Student: An isoleucine on a helix lies at the middle of this site, on a thioredoxin family protein from Bacteroidota. The binder is a nanobody, numbered sequentially along its chain rather than by an antibody scheme.

Target: MNWLELNSESELSEIEKISFAHPVVVFKHSTRCPVSVFAKKTFEREWKMPQDEFPVYLLDLLSFRSVSNAVAEKFNVIHQSPQLIVLQNGKVIYAESHEAISANDAAKAASATVS

Starting nanobody: QVQLQESGGGLVQAGGSLTLSCAVSGLTSSIYSMGWFRQAPGKEREFVAAINWKDGRTYYTDSVKGRFTISRDNAKNTVFLQMNSLKPEDTAVYYCAAGNERLLYKAVLEKEYKYWGQGTQVTVSS

A model of the two together, with the target as the first chain:
Amino acid sequence: MNWLELNSESELSEIEKISFAHPVVVFKHSTRCPVSVFAKKTFEREWKMPQDEFPVYLLDLLSFRSVSNAVAEKFNVIHQSPQLIVLQNGKVIYAESHEAISANDAAKAASATVS
Amino acid sequence: QVQLQESGGGLVQAGGSLTLSCAVSGLTSSIYSMGWFRQAPGKEREFVAAINWKDGRTYYTDSVKGRFTISRDNAKNTVFLQMNSLKPEDTAVYYCAAGNERLLYKAVLEKEYKYWGQGTQVTVSS
């Protein structure tokens, strides 16, 4: 899995710009939470989209709390941990948390809008 | 030295069509992306379309999908932007750009482009 790291609030502006041309995945996780670790491993196993063509970002909530807050504010989404978000045109088109996170459903949401 | 020159801008009525051209000189093997950006009065410059110079794959901002087509002519070292079904909202200065970014989704970002043309004005009247 070739994760892009989301480590700064300036990268959120870039993610928004990319989302106007291609859907973007943001995965928020905590390395100290077993639910989060399991959800990340499950996502990595099930994600089948080409990694060099699909932007998938990983946000470490323990290291980058201010960035996590900025995601919730900028995209108007209630924070959860773990949480998977798919962005398009600056808006959330898929958001799920904990055991409801589904790589297949996220990919379907992204594919329904890609022309 | 990579140099870019846009042409083809002008005044057109809403619903009309226009083709922009970008003549490229001094291309090097390090150039992987060519793109079109636009800047409307009072707005930040925004991404319109990009083409990967090696494989011909394209990206478009969602507001122009189905209306605009980016293409290239390798023999003439020229990039085109065919603009159909034009709207007043498409009024802007259009810029051609070249950069070394290989990842198409990153080619939407201005910072990935080292070389820029001077721009050509497109005005769409109602």

How do they meet?

Tutor: Every structure and binding outcome here is computed, not measured. The nanobody's CDR3 residues Tyr105, Val108 and Leu109 gather around that isoleucine, target Ile18. On either side, its Lys111 and Arg57 form salt bridges with target Glu14 and Glu53, while its framework meets target Phe20, Ala21 and Asn89. Each variant mutates the nanobody and is compared with the parent sequence, the best design so far.

Student: Would you expect Leu109→Lys/Glu112→Arg to help it engage the target?

Tutor: No, it should hinder engagement severely. Leu109 lies against target Glu14, Lys17 and Ile18, while Glu112 has no steady contact. The variant has no reliable pose. A positive charge beside target Lys17 and Ile18 may be unwelcome, but either mutation could be responsible.

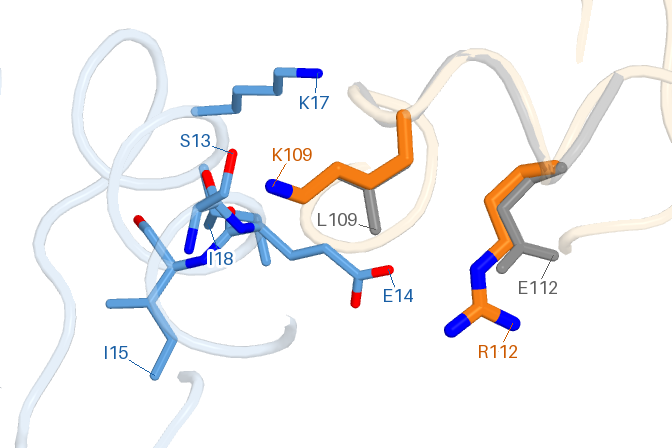
Leu109→Lys/Glu112→Arg overlaid on the parent's pose near target Glu14, Lys17 and Ile18, with old side chains gray, new ones orange and target residues blue. In every panel, a dashed line is a polar contact in that particular model; the description keeps to bonds found in a majority of the models.

Student: Is it true that Lys111→Tyr would leave binding unaffected?

Tutor: No, predicted binding drops. Lys111, in CDR3, pairs with target Glu14, and with tyrosine the pose becomes uncertain. The lost charge need not be the cause, since a bulky ring may simply fit badly here.

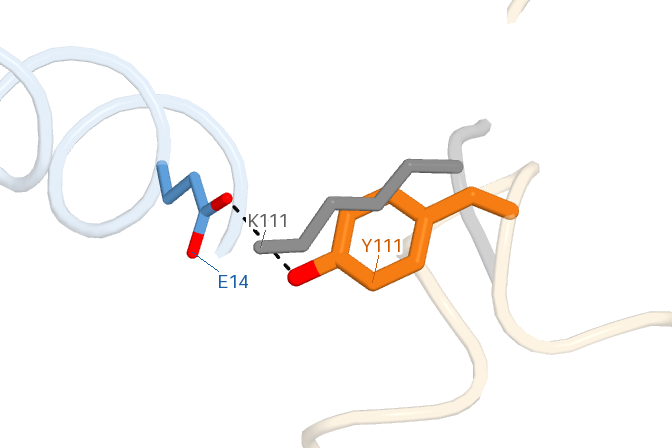
Lys111→Tyr beside target Glu14.

Student: How does Leu109→Lys/Lys111→Phe change binding?

Tutor: It erodes predicted binding sharply. The leucine covering target Ile18 and the lysine paired with target Glu14 both go, and no dependable pose remains. Each change resembles an earlier setback, and their shares cannot be separated.

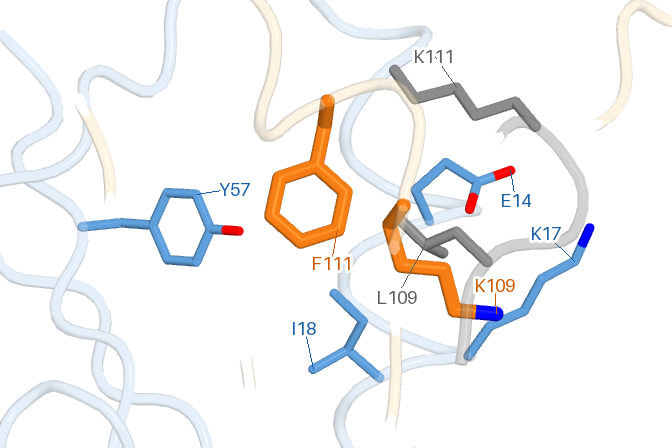
Leu109→Lys/Lys111→Phe with target Glu14, Lys17, Ile18 and Tyr57.

Student: Imagine a version differing only by Leu103→Phe/Leu109→Tyr. How would its affinity compare?

Tutor: Predicted affinity is far lower. Leu103, also in CDR3, only grazes target Asp52, whereas Leu109 rests on the target helix. With rings at both positions, the binder cannot be placed reliably. Crowding is plausible at either.

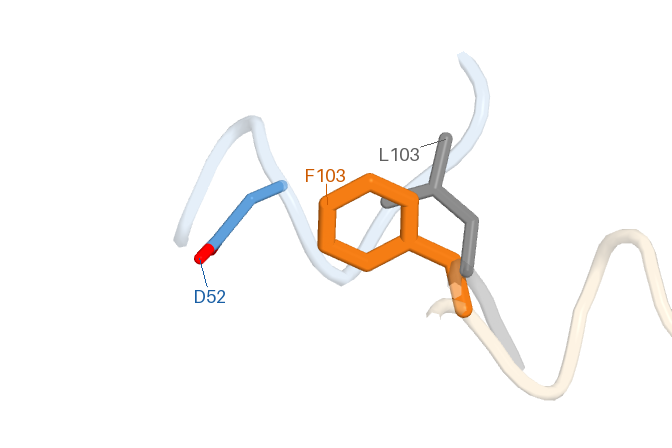
Leu103→Phe overlaid on the parent's pose beside target Asp52.

Student: How would Arg57→Lys/Tyr59→Ala change engagement?

Tutor: Modelled engagement is about unchanged. In CDR2, Lys57 pairs with target Asp52 where the arginine paired with Glu53. Ala59 only brushes target His22, which the tyrosine leaned on, and binder Val108 loses contact with target Ile18. The tyrosine ring appears dispensable, unless the mutations offset each other. The parent sequence stays.

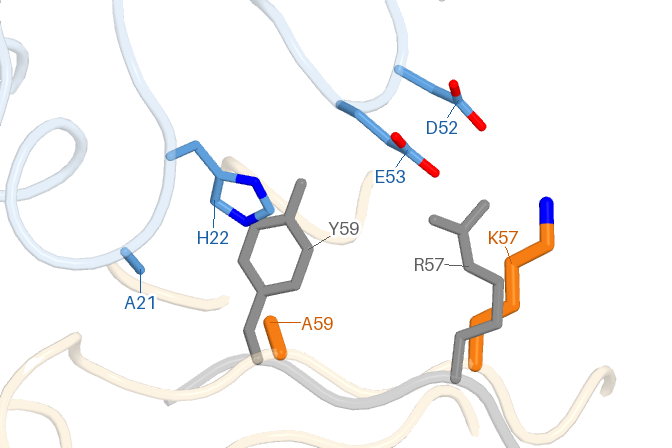
Arg57→Lys/Tyr59→Ala with target Ala21, His22, Asp52 and Glu53.

Student: Should Tyr105→Lys/Lys111→Asn help?

Tutor: No, it should hinder engagement greatly. Tyr105 nestles among target Leu4, Ile18, Glu53 and Pro55, and Lys111 reaches target Glu14. The variant has no trustworthy pose. A charged chain probably suits that largely hydrophobic patch poorly, though the asparagine may contribute.

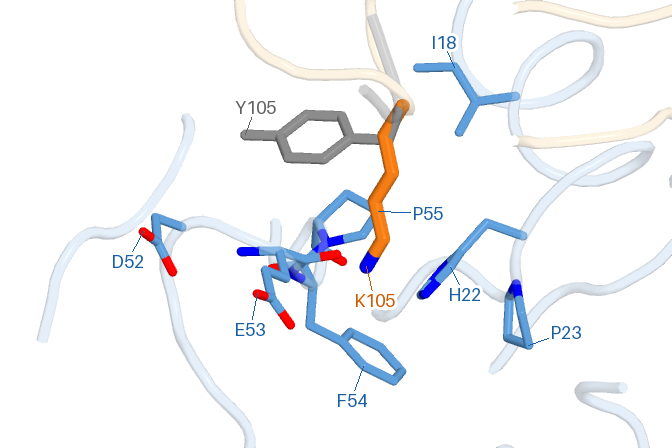
Tyr105→Lys overlaid on the parent's pose near target Ile18, Glu53 and Pro55.

Student: Would Leu103→Tyr/Leu109→Met leave binding as it is?

Tutor: No, predicted binding falls steeply, and the pose is unresolved. Methionine stays hydrophobic but may not reproduce leucine's branched fit against target Ile18. Alternatively, a ring at binder position 103, near target Asp52, may be the trouble.

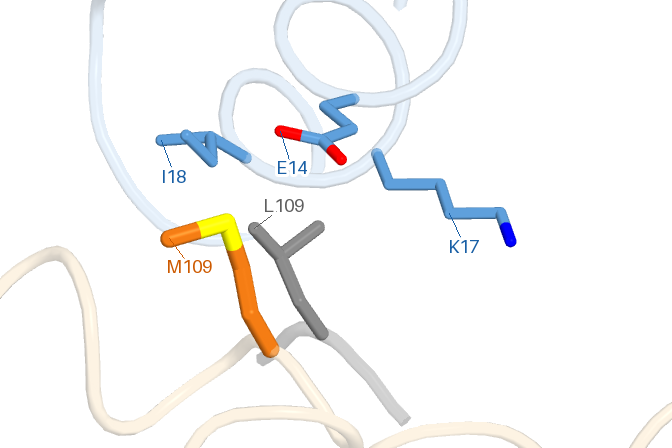
Leu109→Met with target Glu14, Lys17 and Ile18.

Student: Briefly, what does Tyr105→Phe/Val108→Ile do to binding?

Tutor: It erodes predicted binding. Both original residues touch target Ile18. One loses a hydroxyl, the other gains a carbon, and the pose becomes doubtful. Such modest changes mattering suggests a close fit, though neither is tested alone.

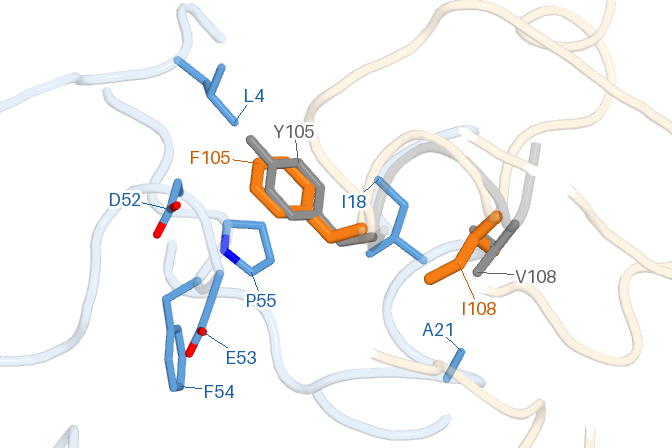
Tyr105→Phe/Val108→Ile near target Leu4, Ile18, Ala21 and Pro55.

Student: Suppose the only difference is Leu103→Ile/Tyr105→Trp. How does affinity compare?

Tutor: Predicted affinity is much higher. Ile103 settles against target Asp52, which leucine only skimmed. Trp105 keeps the contacts with target Leu4, Ile18 and Pro55, gives up Glu53, and hydrogen-bonds to the backbone of target Gln51. Its broad ring and NH group plausibly suit a hydrophobic patch with a polar rim, but the gain belongs to the pair. This becomes the parent sequence.

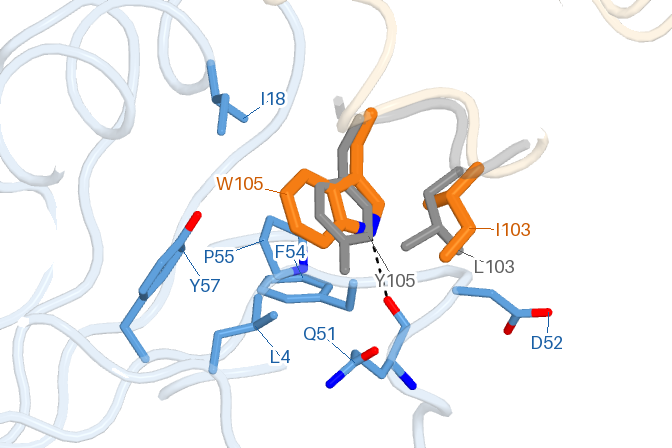
Leu103→Ile/Tyr105→Trp with target Leu4, Ile18, Gln51, Asp52 and Pro55.

Student: How would Tyr59→Ser alter engagement?

Tutor: It strengthens modelled engagement. Tyr59 now lies against target Ala21 and His22; serine keeps the His22 contact and adds a hydrogen bond to it. Binder Arg57 gains a salt bridge with target Asp52, and binder Leu104 gains contact with His22 and a backbone hydrogen bond with Asp52, although Lys111 sits less snugly against target Glu14. The smaller residue may let the loops settle closer. Ser59 is carried forward.

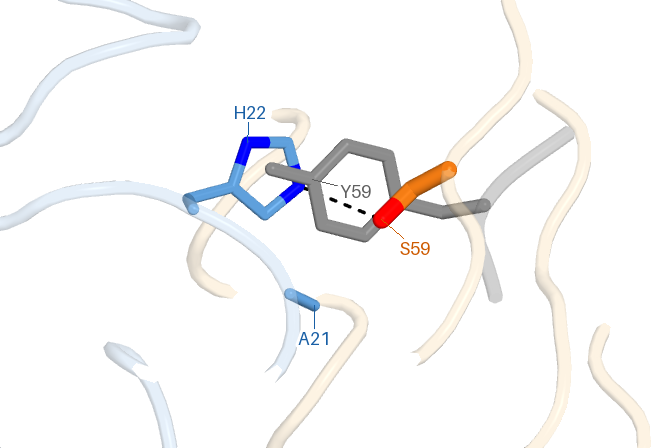
Tyr59→Ser with target Ala21 and His22.

Student: Would you expect Ala107→Leu/Lys111→Arg to help?

Tutor: Yes, it should. Binder position 107 has no steady target contact before or after, and Arg111 pairs with target Glu14 just as lysine does. The contacts do not explain the gain. Both mutations join the parent sequence.

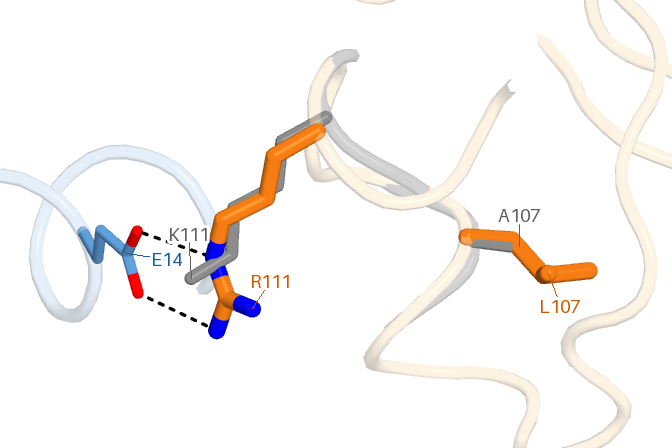
Ala107→Leu/Lys111→Arg with target Glu14.

Student: Is it true that Arg111→Ser would leave binding unaffected?

Tutor: Yes, predicted binding is essentially unaffected. Serine makes no lasting target contact, so the salt bridge to target Glu14 seems expendable in this design. That suggests tyrosine's earlier cost came from bulk rather than lost charge. The parent sequence keeps arginine.

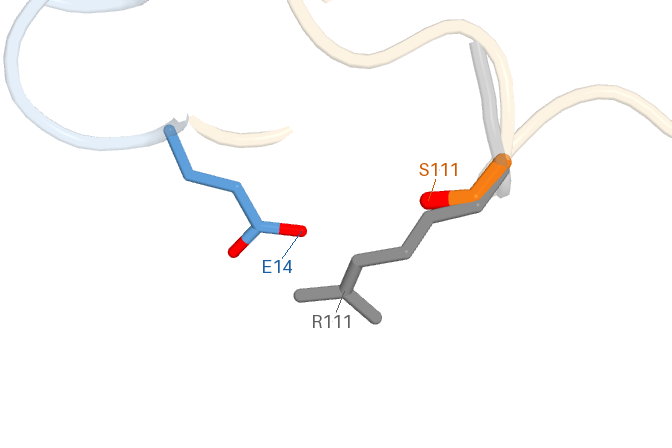
Arg111→Ser beside target Glu14.

Student: In short, how does Leu104→Phe change binding?

Tutor: It erodes predicted binding. Leu104 rests against target His22 and Glu53, its backbone bonded to that of target Asp52. Phenylalanine keeps all this and adds contact with Asp52. However, binder Trp105 loses its hydrogen bond to target Gln51 while picking up Glu53, and binder Val108 loses target Ile18. The ring seems to push its CDR3 neighbors out of place.

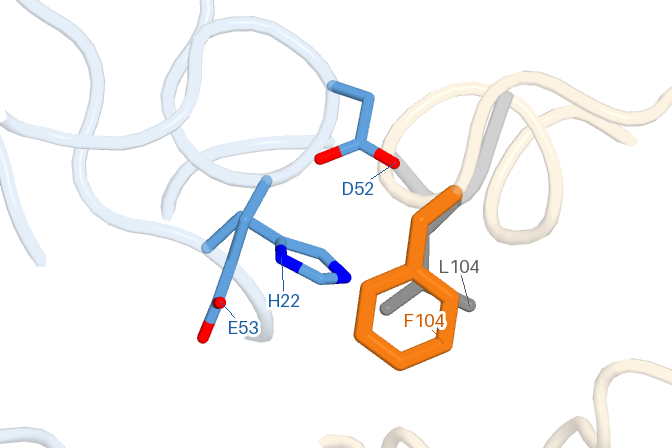
Leu104→Phe with target His22, Asp52 and Glu53.

Student: Picture a version differing only by Leu104→Asn/Val108→Thr. How would its affinity compare?

Tutor: Expected affinity is far lower, and no convincing pose emerges. The hydrophobic side chains against target His22 and Ile18 both turn polar. Burying polar groups without partners is costly, which could apply at either position.

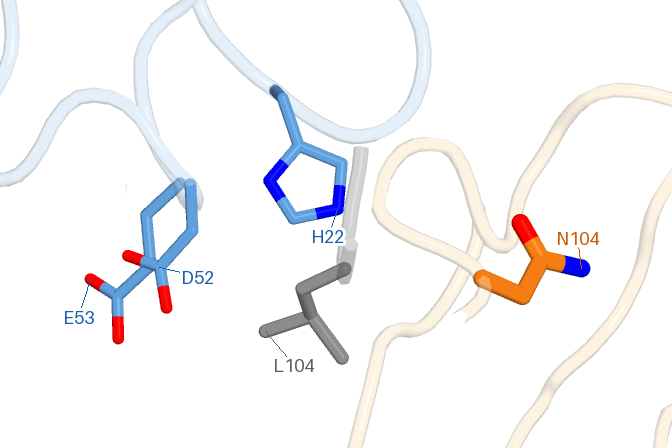
Leu104→Asn overlaid on the parent's pose near target His22, Asp52 and Glu53.

Student: How would Val108→Leu change engagement?

Tutor: It weakens modelled engagement. Leucine keeps valine's contact with target Ile18 and also reaches target Ala21. But binder Phe47 loses Ala21, and binder Leu109 loses Ile18. The longer side chain apparently displaces its neighbors.

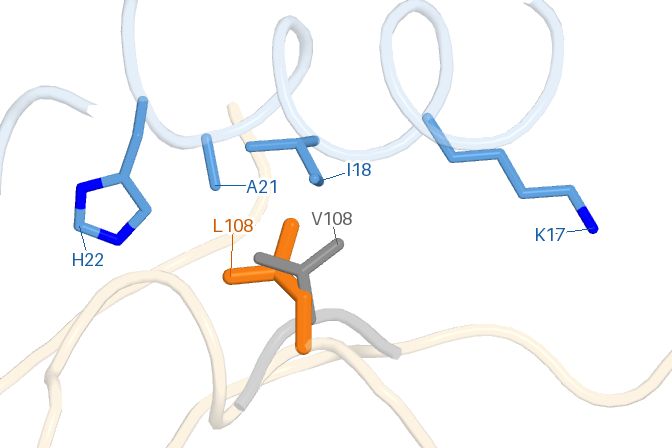
Val108→Leu with target Lys17, Ile18, Ala21 and His22.

Student: Would you expect Arg57→Met to help?

Tutor: No, predicted engagement seems unaffected. The salt bridge with target Asp52 disappears, and methionine only brushes target Glu53. Exposed charge pairs often contribute little because water competes for them, which may apply here. The parent sequence stays.

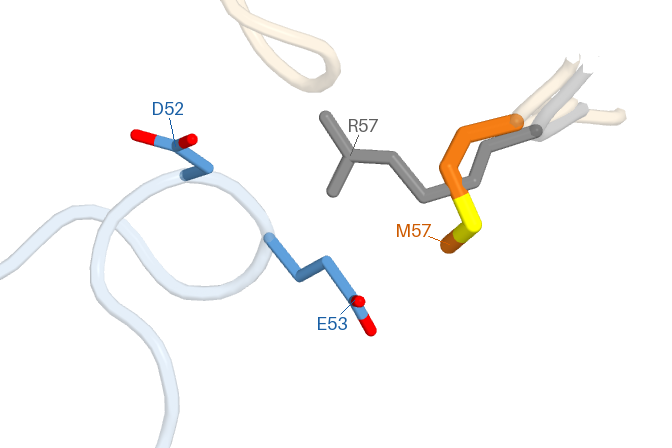
Arg57→Met with target Asp52 and Glu53.

Student: Which design is best overall?

Tutor: The one carrying Tyr59→Ser/Leu103→Ile/Tyr105→Trp/Ala107→Leu/Lys111→Arg. Its interface is confidently modelled, and its predicted binding is far better than the starting nanobody's.

Final nanobody: QVQLQESGGGLVQAGGSLTLSCAVSGLTSSIYSMGWFRQAPGKEREFVAAINWKDGRTSYTDSVKGRFTISRDNAKNTVFLQMNSLKPEDTAVYYCAAGNERILWKLVLEREYKYWGQGTQVTVSS

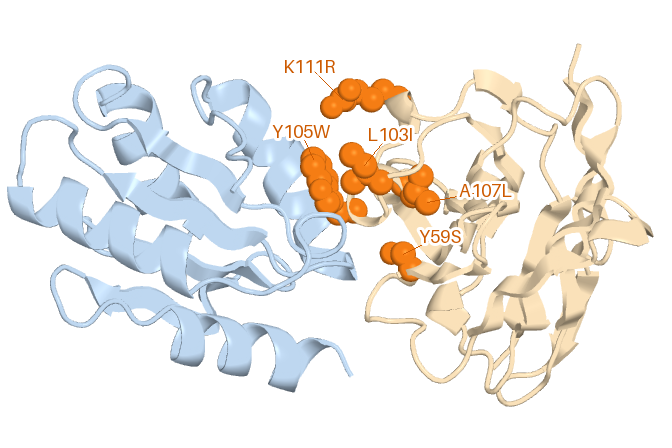
The whole final complex, with the target pale blue, the binder pale orange and side chains that differ from the start as orange spheres.

Student: What does this target want from a binder?

Tutor: The predictions favor a closely fitted hydrophobic CDR3. Trp105 covers target Leu4, Ile18 and Pro55 and bonds to the backbone of Gln51 and Asp52, with its companion Ile103 against Asp52. Leu104 lies on target His22 and Glu53, and Val108 and Leu109 flank target Ile18. In CDR2, they favor a small hydrogen-bonding Ser59 facing target His22. Framework Glu44, Phe47 and Asp62 meet target Lys17, Ala21, and Phe20 and Asn89 respectively, though their importance is untested. The salt bridges from binder positions 57 and 111 each appear optional.

The predictions disfavor extra bulk at binder positions 104 and 108, and an aromatic ring at 111. They also argue against rings at 103, replacing Leu109, and charged or small polar residues in the hydrophobic cluster, although that evidence comes only from paired mutations.